Changing a helical minibinder against a SnoaL-like domain

The binder covered a surface where a helix, strands and loops of the target came together in a hydrophobic patch edged with polar and charged side chains. The target was a bacterial SnoaL-like domain-containing protein, and the binder an 85-residue helical minibinder. All structures and shifts in binding described here were computed, not measured.

Target sequence: MLKELTERYIKVFGEKDLNSVSLLFDDDFVLEDPIVKRVEGKSKSLEIVKNIFNSCDKLSFSAKNIYMEDDITIIEFVLVLDKQRLEGVDIIKWENEKMKELRAYLDIPKG

Starting binder: MSDMEKLARRLLKVLREVDEDSAAIQGLLWIAYIAFREASESGISPEEEELIRRIIEALRRGDKKEAERLAEELLERVERRERRQ

A model of the two together, with the target as the first chain:
């Protein structure tokens, strides 16, 4: 169940399908990643996703592995935004078949 | 149009369209981050890389006006560099 919902998230994110991503977010969804830090709320988080989609012409999002523990799923992901390849981990907490929180861990170049 | 010019134009376009709501401004961090990675990988212009770093800092504190000013300067520098080549 949660694995299949997680696979759906991966699919619709990779398709840049903002509406389908929105349907998976809880109204109180929280997004954490090392770029935007912490964003509270579904509407604000969707603006972040929208800007990720707008950062590139081609987007690819795939899982090396998906792990499950109780109400949590974990994606070992590869995200490709045009020529930029990012690898990391998404930790997703689920409630009532909606994403309650996503915490992303990926390296940020120091410069 | 180069990848850097495309990214600079995308960033500036969205900056001019969004309100000063901090969440909307913070949403631009992903565009700036991708631009930063592109500048860093190419190694062509340390000045452009530094401008993008400053844009990221302005976006993090919600300073739309400074981010916009820096993005305008970034685009000018990218255009100038590419015309000289």
């Amino acid at each position: 169940m949660l694995k299949e919902l997680t696979e759906r998230y991966i699919k619709v994110f990779g398709e840049k399908d903002l509406n389908s991503v929105s349907l998976l977010f809880d109204d109180d969804f929280v997004l954490e990643d090392p770029i935007v830090k912490r964003v509270e709320g579904k509407s604000k988080s969707l603006e972040i996703v929208k800007n990720i989609f707008n950062s590139c012409d081609k987007l690819s999002f795939s899982a090396k592995n998906i792990y499950m523990e109780d109400d949590i799923t974990i994606i070992e992901f590869v995200l490709v935004l045009d020529k930029q390849r990012l690898e990391g981990v998404d930790i997703i907490k689920w409630e009532n078949e909606k994403m309650k929180e996503l915490r992303a861990y990926l390296d940020i170049p120091k410069g | 149009m180069s990848d850097m010019e495309k990214l600079a134009r995308r960033l500036l376009k969205v900056l001019r369209e969004v309100d000063e709501d901090s969440a909307a401004i913070q949403g631009l961090l992903w565009i700036a981050y991708i631009a930063f990675r592109e500048a860093s990988e190419s190694g062509i212009s340390p000045e452009e890389e530094e401008l993008i770093r400053r844009i990221i800092e302005a976006l993090r504190r919600g300073d739309k006006k400074e981010a916009e000013r820096l993005a305008e300067e970034l685009l000018e520098r990218v255009e100038r560099r590419e015309r000289r080549q």

The binder's second helix lay across the patch, with its first and third helices reaching the edges. Each design was made from the best so far, called the parent sequence, and its changes were kept only if it improved on that parent. Below, changed residues are always the binder's, and the residues they touched are the target's.

The first design had valine in place of Leu7, which grazed the target's Ser55, and glycine in place of Glu41, which hydrogen-bonded to Gln84. My guess from the prediction was that the pair greatly weakened binding. No reliable pose emerged. Both new residues favor helices less than the old ones, which may have mattered.

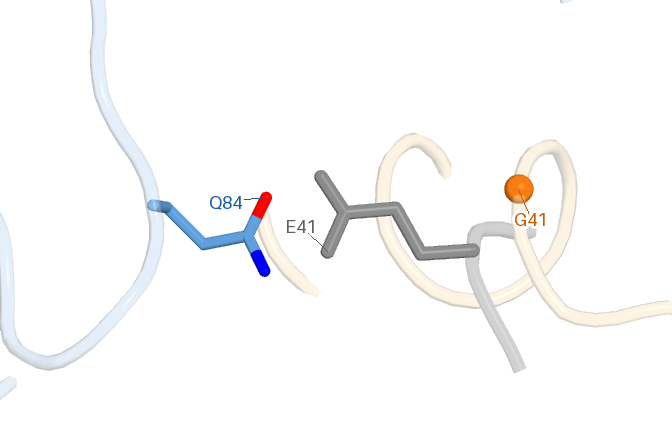
Glycine in place of Glu41 near the target's Gln84, with the old side chain gray, the new one orange and target residues blue. Here and below, any dashes link polar atoms that lie close in one sampled model; a bond that most other predictions lack is treated as absent in the text.

Next came proline in place of Gly27, which lay lightly against Ile48 and Asn51, and serine in place of Glu41, the partner of Gln84. Predicted target engagement fell far below that of the parent sequence. The binder could not be placed with confidence. Proline lacks a backbone amide hydrogen and could have distorted the main binding helix, though the serine may have contributed.

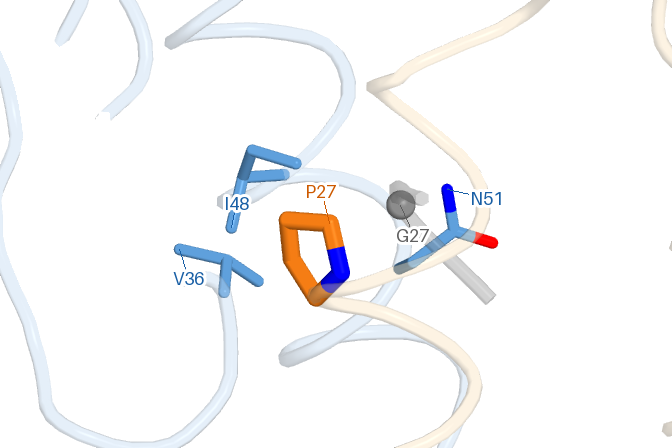
Proline in place of Gly27, overlaid on the parent's pose near the target's Val36, Ile48 and Asn51.

Glycine in place of Asp3 was paired with phenylalanine in place of Leu28. The aspartate had formed a salt bridge with Lys83, while the leucine only brushed Asn51. In the computational screen, these changes were predicted to weaken binding greatly. Without a dependable pose, the lost charge pair and the bulkier ring both remained suspects.

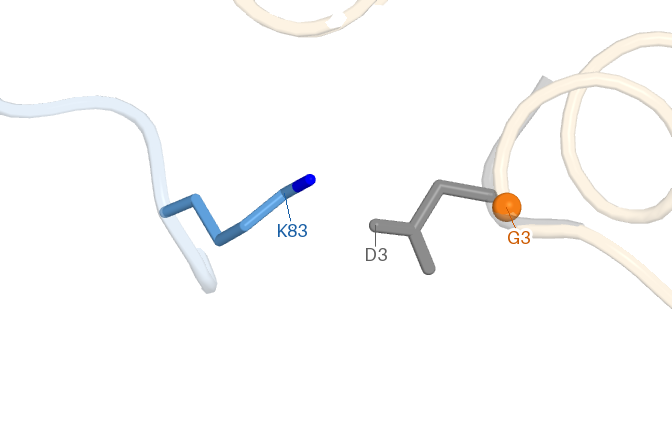
Glycine in place of Asp3, overlaid on the parent's pose beside the target's Lys83.

Another design had phenylalanine in place of Tyr33 and leucine in place of Arg37. The tyrosine had rested on Ile35, Leu86, Ile108 and Pro109 and hydrogen-bonded to the Asp107 backbone. The arginine had bonded to Gln84 and the Arg85 backbone and lain against Leu86 and Pro109. When binding was modelled, the result was rough parity with the parent sequence, which stayed. Phe33 kept Ile35, Leu86 and Ile108, and Leu37 touched only Gln84. The lost hydrogen bonds were apparently dispensable, or were offset as the binder's Arg10 reached Asn54 and its Trp30 reached Leu106.

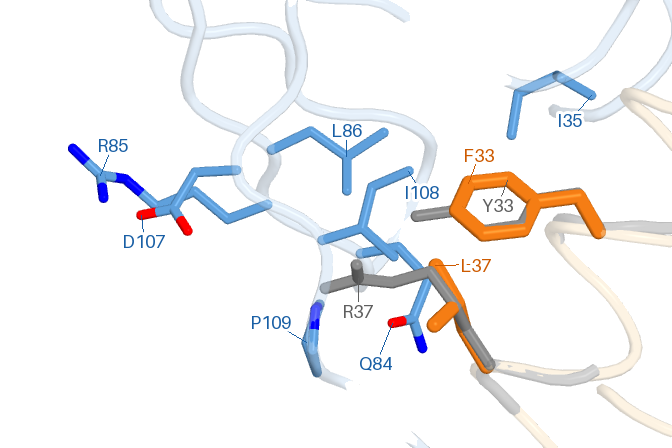
Phenylalanine in place of Tyr33 and leucine in place of Arg37, with the target's Ile35, Gln84, Leu86 and Asp107 to Pro109.

Isoleucine in place of both Ala23 and Leu29 came with aspartate in place of Glu41. The old residues had met Lys44, the Ile35 and Val36 pair, and Gln84, respectively. Carrying these changes, the binder was predicted to be far weaker than the parent sequence. Its pose was uncertain, but side chains that branch near the backbone may have fitted poorly on this helix.

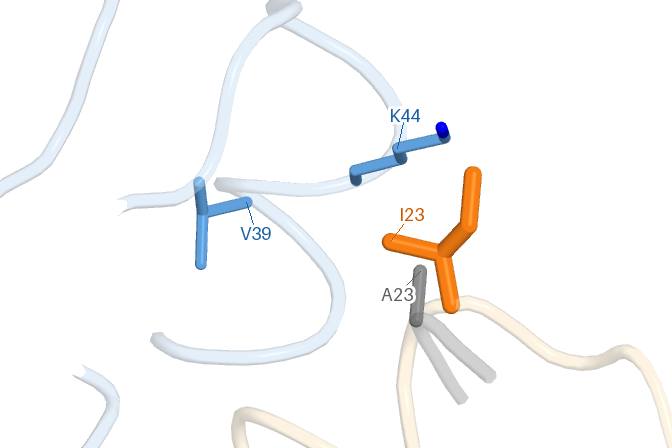
Isoleucine in place of Ala23, overlaid on the parent's pose near the target's Val39 and Lys44.

Histidine in place of Arg10 was combined with valine in place of Trp30. The arginine had made a salt bridge with Asp57, bonded to the Ser55 backbone and lain along Ser55 and Cys56. The tryptophan had bonded to Asp33 and nestled among Ile35, Ile52, Leu81 and Leu86. My reading of the prediction was that binding weakened greatly. No trustworthy pose was found. Valine probably left the hydrophobic hollow underfilled, and histidine lacks arginine's reach and dependable charge.

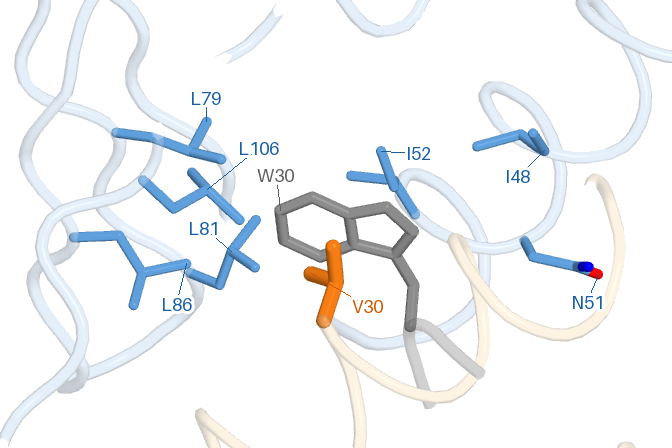
Valine in place of Trp30, with the target's Ile48, Ile52, Leu79, Leu81, Leu86 and Leu106.

Then came glutamine in place of Leu28 and aspartate in place of Glu49, residues that only skimmed Asn51 and Gly111, respectively. The computed effect on target engagement was a large reduction from the parent sequence. No clear pose remained, and such faint contacts did not explain the loss. The leucine may have been supporting the binder's own fold.

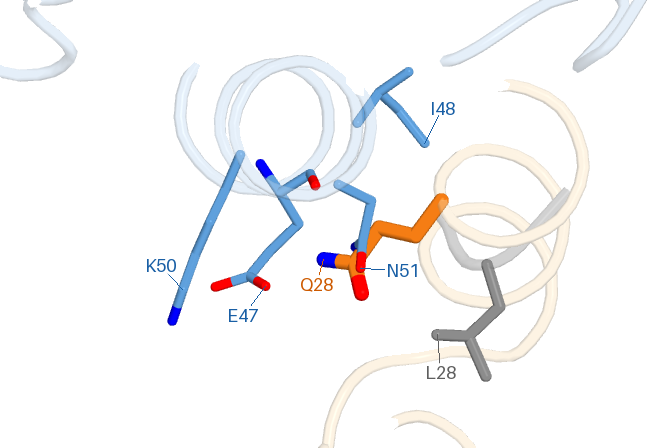
Glutamine in place of Leu28, overlaid on the parent's pose near the target's Glu47, Ile48, Lys50 and Asn51.

The next design had valine in place of Arg10, tryptophan in place of Leu29 and alanine in place of Phe36. These positions had contacted Ser55 to Asp57, Ile35 and Val36, and Pro109 and Gly111, respectively. The screen predicted weaker binding and gave no firm pose. A lost salt bridge, crowding at position 29 or thinner packing at position 36 could each have been responsible.

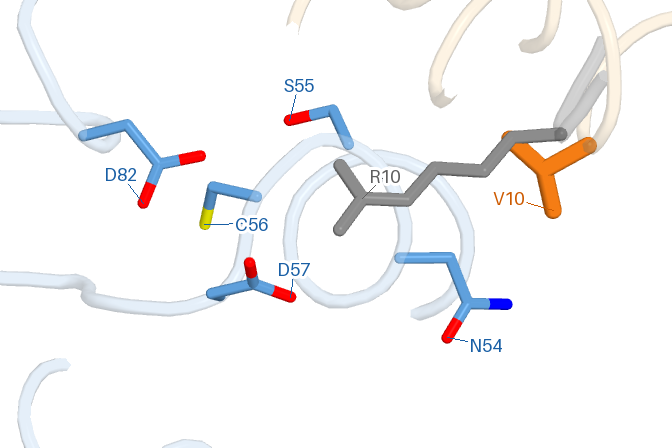
Valine in place of Arg10, overlaid on the parent's pose near the target's Asn54 to Asp57 and Asp82.

Leucine in place of Glu41, the partner of Gln84, was tried with lysine in place of Arg60, which bonded to the Ile35 backbone close to the like-charged Lys37. Modelled binding showed a large loss relative to the parent sequence. The placement was unreliable. Leucine offered the polar edge no hydrogen bond, and the shorter lysine may have missed the backbone.

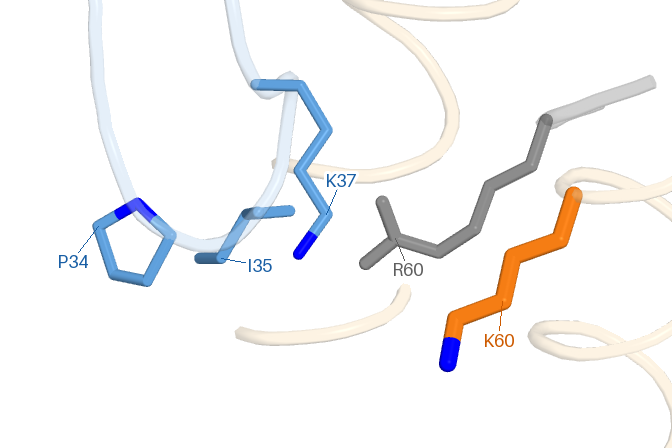
Lysine in place of Arg60, with the target's Pro34, Ile35 and Lys37.

Leucine in place of Arg37 returned, now with isoleucine in place of Glu41. Both old residues had bonded to Gln84, and the arginine also touched Arg85, Leu86 and Pro109. With this pair, the binder was expected to be much weaker than the parent sequence. It had no convincing pose. Since Leu37 had been tolerated alongside Phe33, suspicion fell on Ile41, or on making both positions nonpolar together.

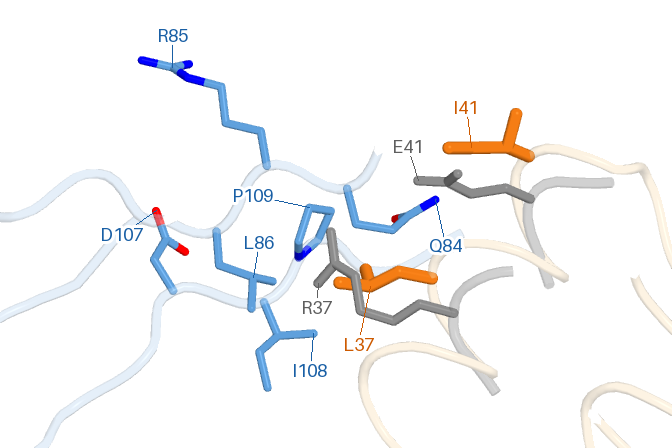
Leucine in place of Arg37 and isoleucine in place of Glu41, with the target's Gln84 to Leu86 and Asp107 to Pro109.

Methionine in place of Leu29 accompanied tryptophan in place of Tyr33. Both old residues had leaned on Ile35, the leucine also on Val36 and the tyrosine on Leu86 and Asp107 to Pro109. My guess, following the prediction, was that binding weakened. No pose was well defined, but the larger ring may have overfilled a space that accepted tyrosine or phenylalanine.

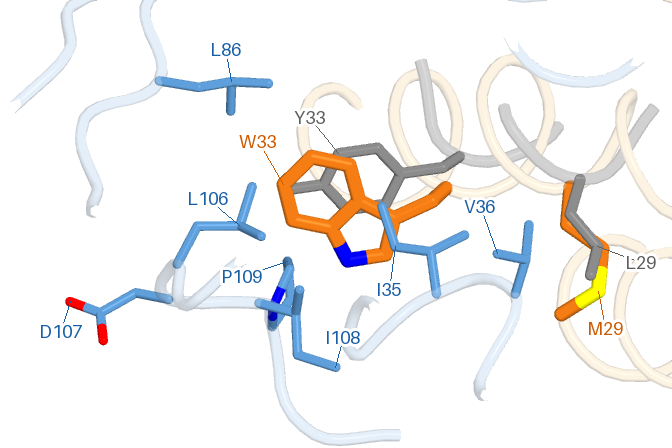
Methionine in place of Leu29 and tryptophan in place of Tyr33, with the target's Ile35, Val36, Leu86 and Leu106 to Pro109.

Arginine was then put in place of both Ser40, which had no lasting target contact, and Glu41, which bonded to Gln84. Predicted target engagement improved, and this design became the parent sequence. Arg40 hydrogen-bonded to the Lys110 backbone, and Arg41 lay against Lys83 despite their like charges, while the binder's Trp30 lost touch with Leu81. The new backbone bond plausibly helped. Glutamate at 41 was evidently not essential, so the earlier losses could not be put down simply to its bond with Gln84.

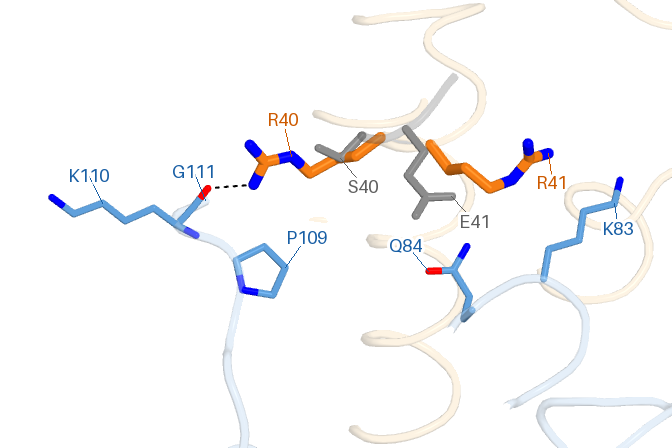
Arginine in place of Ser40 and Glu41, with the target's Lys83, Gln84 and Pro109 to Gly111.

On that parent, tyrosine in place of Leu29 was paired with valine in place of Trp30. The leucine had covered Ile35 and Val36, and the tryptophan had met Asp33, Ile35, Ile52 and Leu86. The screen predicted much weaker binding, with no credible pose. Valine at 30 had again accompanied a large loss, suggesting a need for the big ring, although it was never tested alone.

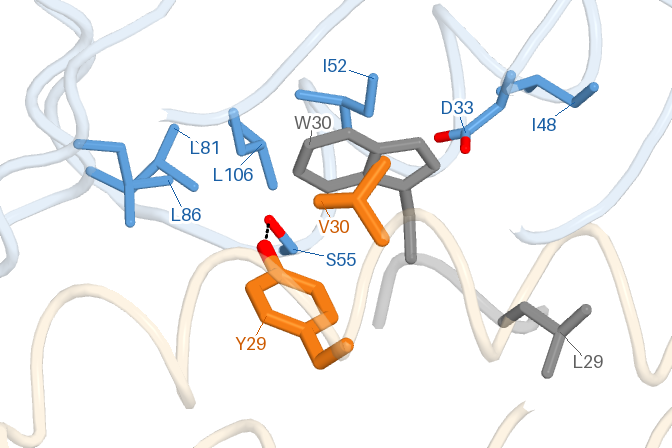
Tyrosine in place of Leu29 and valine in place of Trp30, with the target's Asp33, Ile52, Leu81 and Leu86.

Serine in place of Gly27 came with methionine in place of Ile31. In this parent, the glycine backbone hydrogen-bonded to Asn51 and the isoleucine rested on the same residue. Modelled binding showed a large gain, and both changes were carried forward. Ser27 kept the backbone bond, added a side-chain bond to Asn51 and touched Glu47, while Met31 stretched across Asn51, Asn54 and Ser55. The binder's Gln26 lost a bond to the Val36 backbone. A small hydroxyl and a flexible chain seemed to suit this polar helix face, though their shares could not be separated.

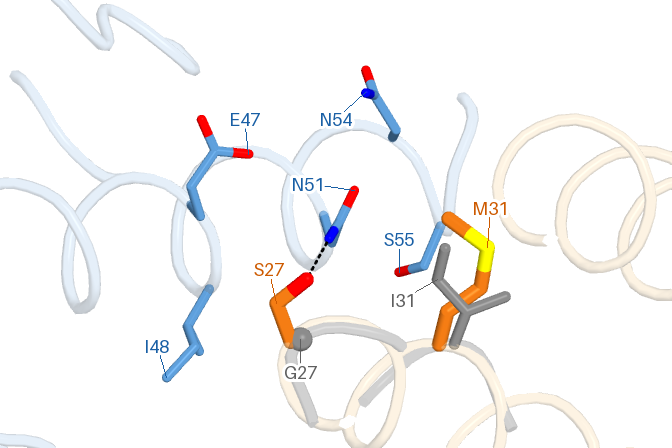
Serine in place of Gly27 and methionine in place of Ile31, with the target's Glu47, Ile48, Asn51, Asn54 and Ser55.

Next were histidine in place of Leu7 and asparagine in place of Leu28, which had only grazed Ser55 and Asn51, respectively. Carrying them, the binder was predicted to be far weaker than the parent sequence. Asn28 did gain a hydrogen bond to Asn51, and His7 brushed Ser55 and Asp82, but the binder's Trp30 lost packing on Asp33 and its Arg41 left Lys83. I suspected that the leucines mattered mainly for holding the binder's helices together.

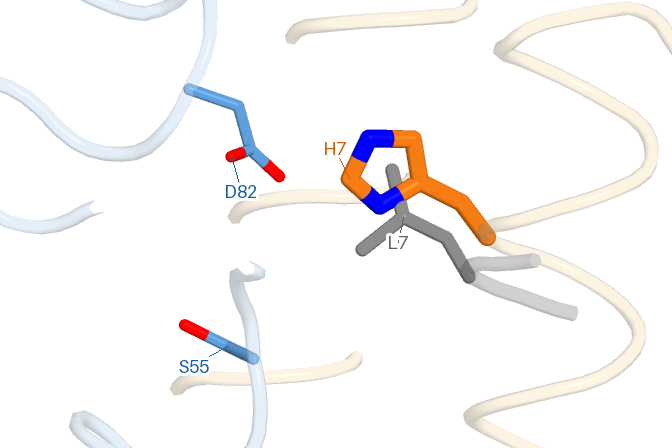
Histidine in place of Leu7, with the target's Ser55 and Asp82.

Phenylalanine in place of Tyr33 was tried again, with leucine in place of Ile34. The tyrosine had sat on Ile35, Leu86, Ile108 and Pro109, and the isoleucine on Leu81. I took the prediction to mean stronger binding, and this became the parent sequence. Phe33 kept all but Pro109, while Leu34 held Leu81 and added packing and a backbone hydrogen bond with Gln84. The binder's Trp30 gained Leu79 and Leu81, and its Arg10 a salt bridge with Asp82, although its Lys6 and Glu38 lost bonds to Asp57 and Gln84. Together the changes may have seated the helix better in the patch.

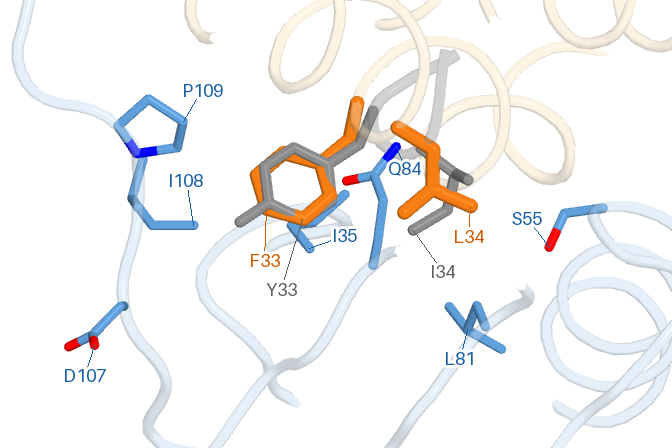
Phenylalanine in place of Tyr33 and leucine in place of Ile34, with the target's Ile35, Leu81, Gln84 and Asp107 to Pro109.

Tyrosine in place of Phe33, which touched Ile35, Leu86 and Ile108, was combined with isoleucine in place of Glu38, now barely in reach of Gln84. Computed target engagement dropped far below that of the parent sequence. The pose could not be trusted. Earlier parents had accommodated tyrosine, so a branched, nonpolar residue at 38 seemed the likelier cause, though this was unproven.

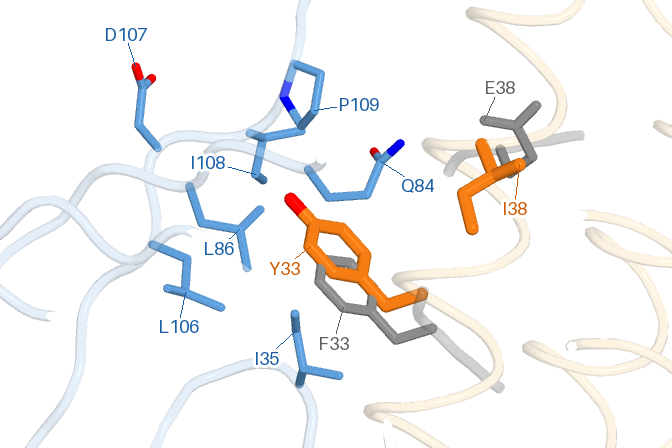
Tyrosine in place of Phe33 and isoleucine in place of Glu38, with the target's Ile35, Gln84, Leu86 and Leu106 to Pro109.

Glutamate in place of Asp3, the salt-bridge partner of Lys83, came with leucine in place of Phe36, which rested on Pro109. The screen predicted essentially unchanged binding, and the parent sequence was retained. Glu3 still touched Lys83 but lost the salt bridge and approached the like-charged Asp82. Leu36 kept Pro109, and the binder's Leu28 settled against Asn51. Neither that salt bridge nor the ring at 36 appeared essential.

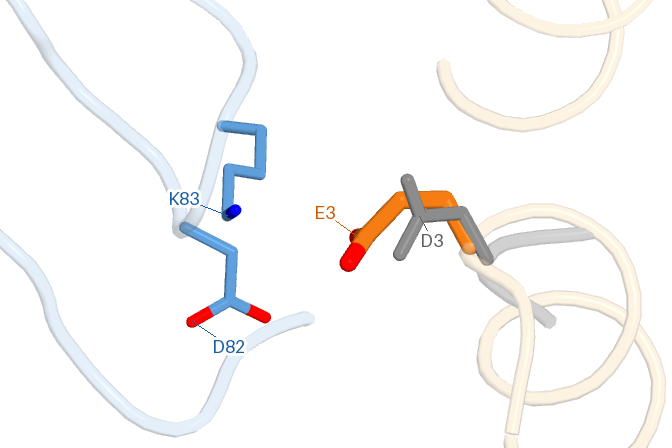
Glutamate in place of Asp3, with the target's Asp82 and Lys83.

Glutamate in place of Asp3 was also tried with leucine in place of Met4 and lysine in place of Ile44. Only the aspartate, paired with Lys83, had made a steady target contact. Modelled binding showed a gain over the parent sequence, and the changes were kept. Glu3 again lay on Lys83 near Asp82 and the binder's Leu28 met Asn51, while its Leu4 and Lys44 stayed off the target. The contacts did not explain the gain, which may have come from within the binder's helix or loop.

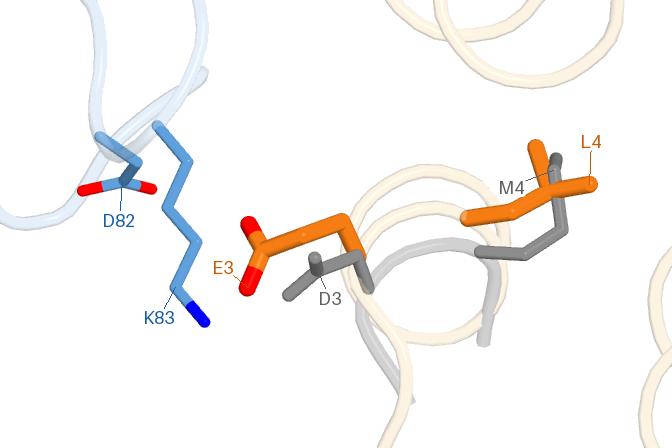
Glutamate in place of Asp3 and leucine in place of Met4, with the target's Asp82 and Lys83.

That design was the best overall, with a confidently modelled interface and predicted binding far better than at the start. It carried Glu3, Leu4, Ser27, Met31, Phe33, Leu34, Arg40, Arg41 and Lys44.

Final binder: MSELEKLARRLLKVLREVDEDSAAIQSLLWMAFLAFREARRSGKSPEEEELIRRIIEALRRGDKKEAERLAEELLERVERRERRQ

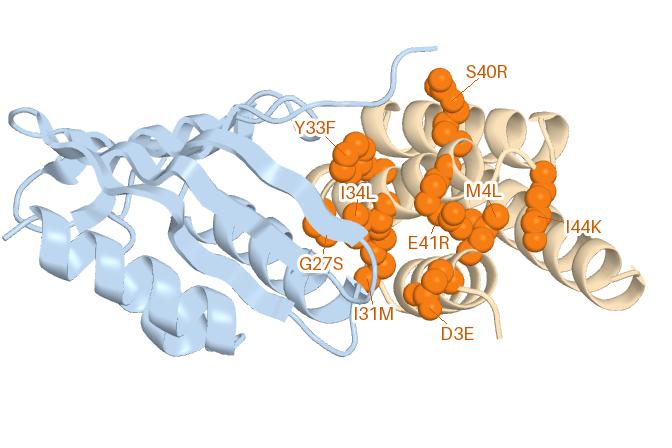
The final complex, with the target pale blue, the binder pale orange and side chains that differ from the start as orange spheres.

The predictions favored a binder whose second helix filled the target's hydrophobic patch. At its center was tryptophan at 30, bonded to the target's Asp33 and surrounded by Ile35, Ile52, Leu79, Leu81 and Leu106. Around it, they favored leucine at 29 against Val36, phenylalanine at 33 against Ile35, Leu86 and Ile108, and leucine at 34 against Leu81. Phenylalanine or leucine at 36 could cover Pro109.

At the polar edges, they favored serine at 27 with methionine at 31 along the target's Asn51 helix, and long polar side chains elsewhere: Arg10 toward Asp57 and Asp82, Arg40 toward the Lys110 backbone together with Arg41, and Arg60 toward the Ile35 backbone. The binder's Arg37 bonded to Gln84 and Arg85 but proved replaceable in one design.

They disfavored designs with proline at 27, valine at 30, tryptophan at 33, isoleucine at 38, short or nonpolar residues at 41, or replacements for Arg10, Arg60 or the leucines at 7, 28 and 29. Because changes always came in groups, these preferences were inferences about combinations more than verdicts on single residues.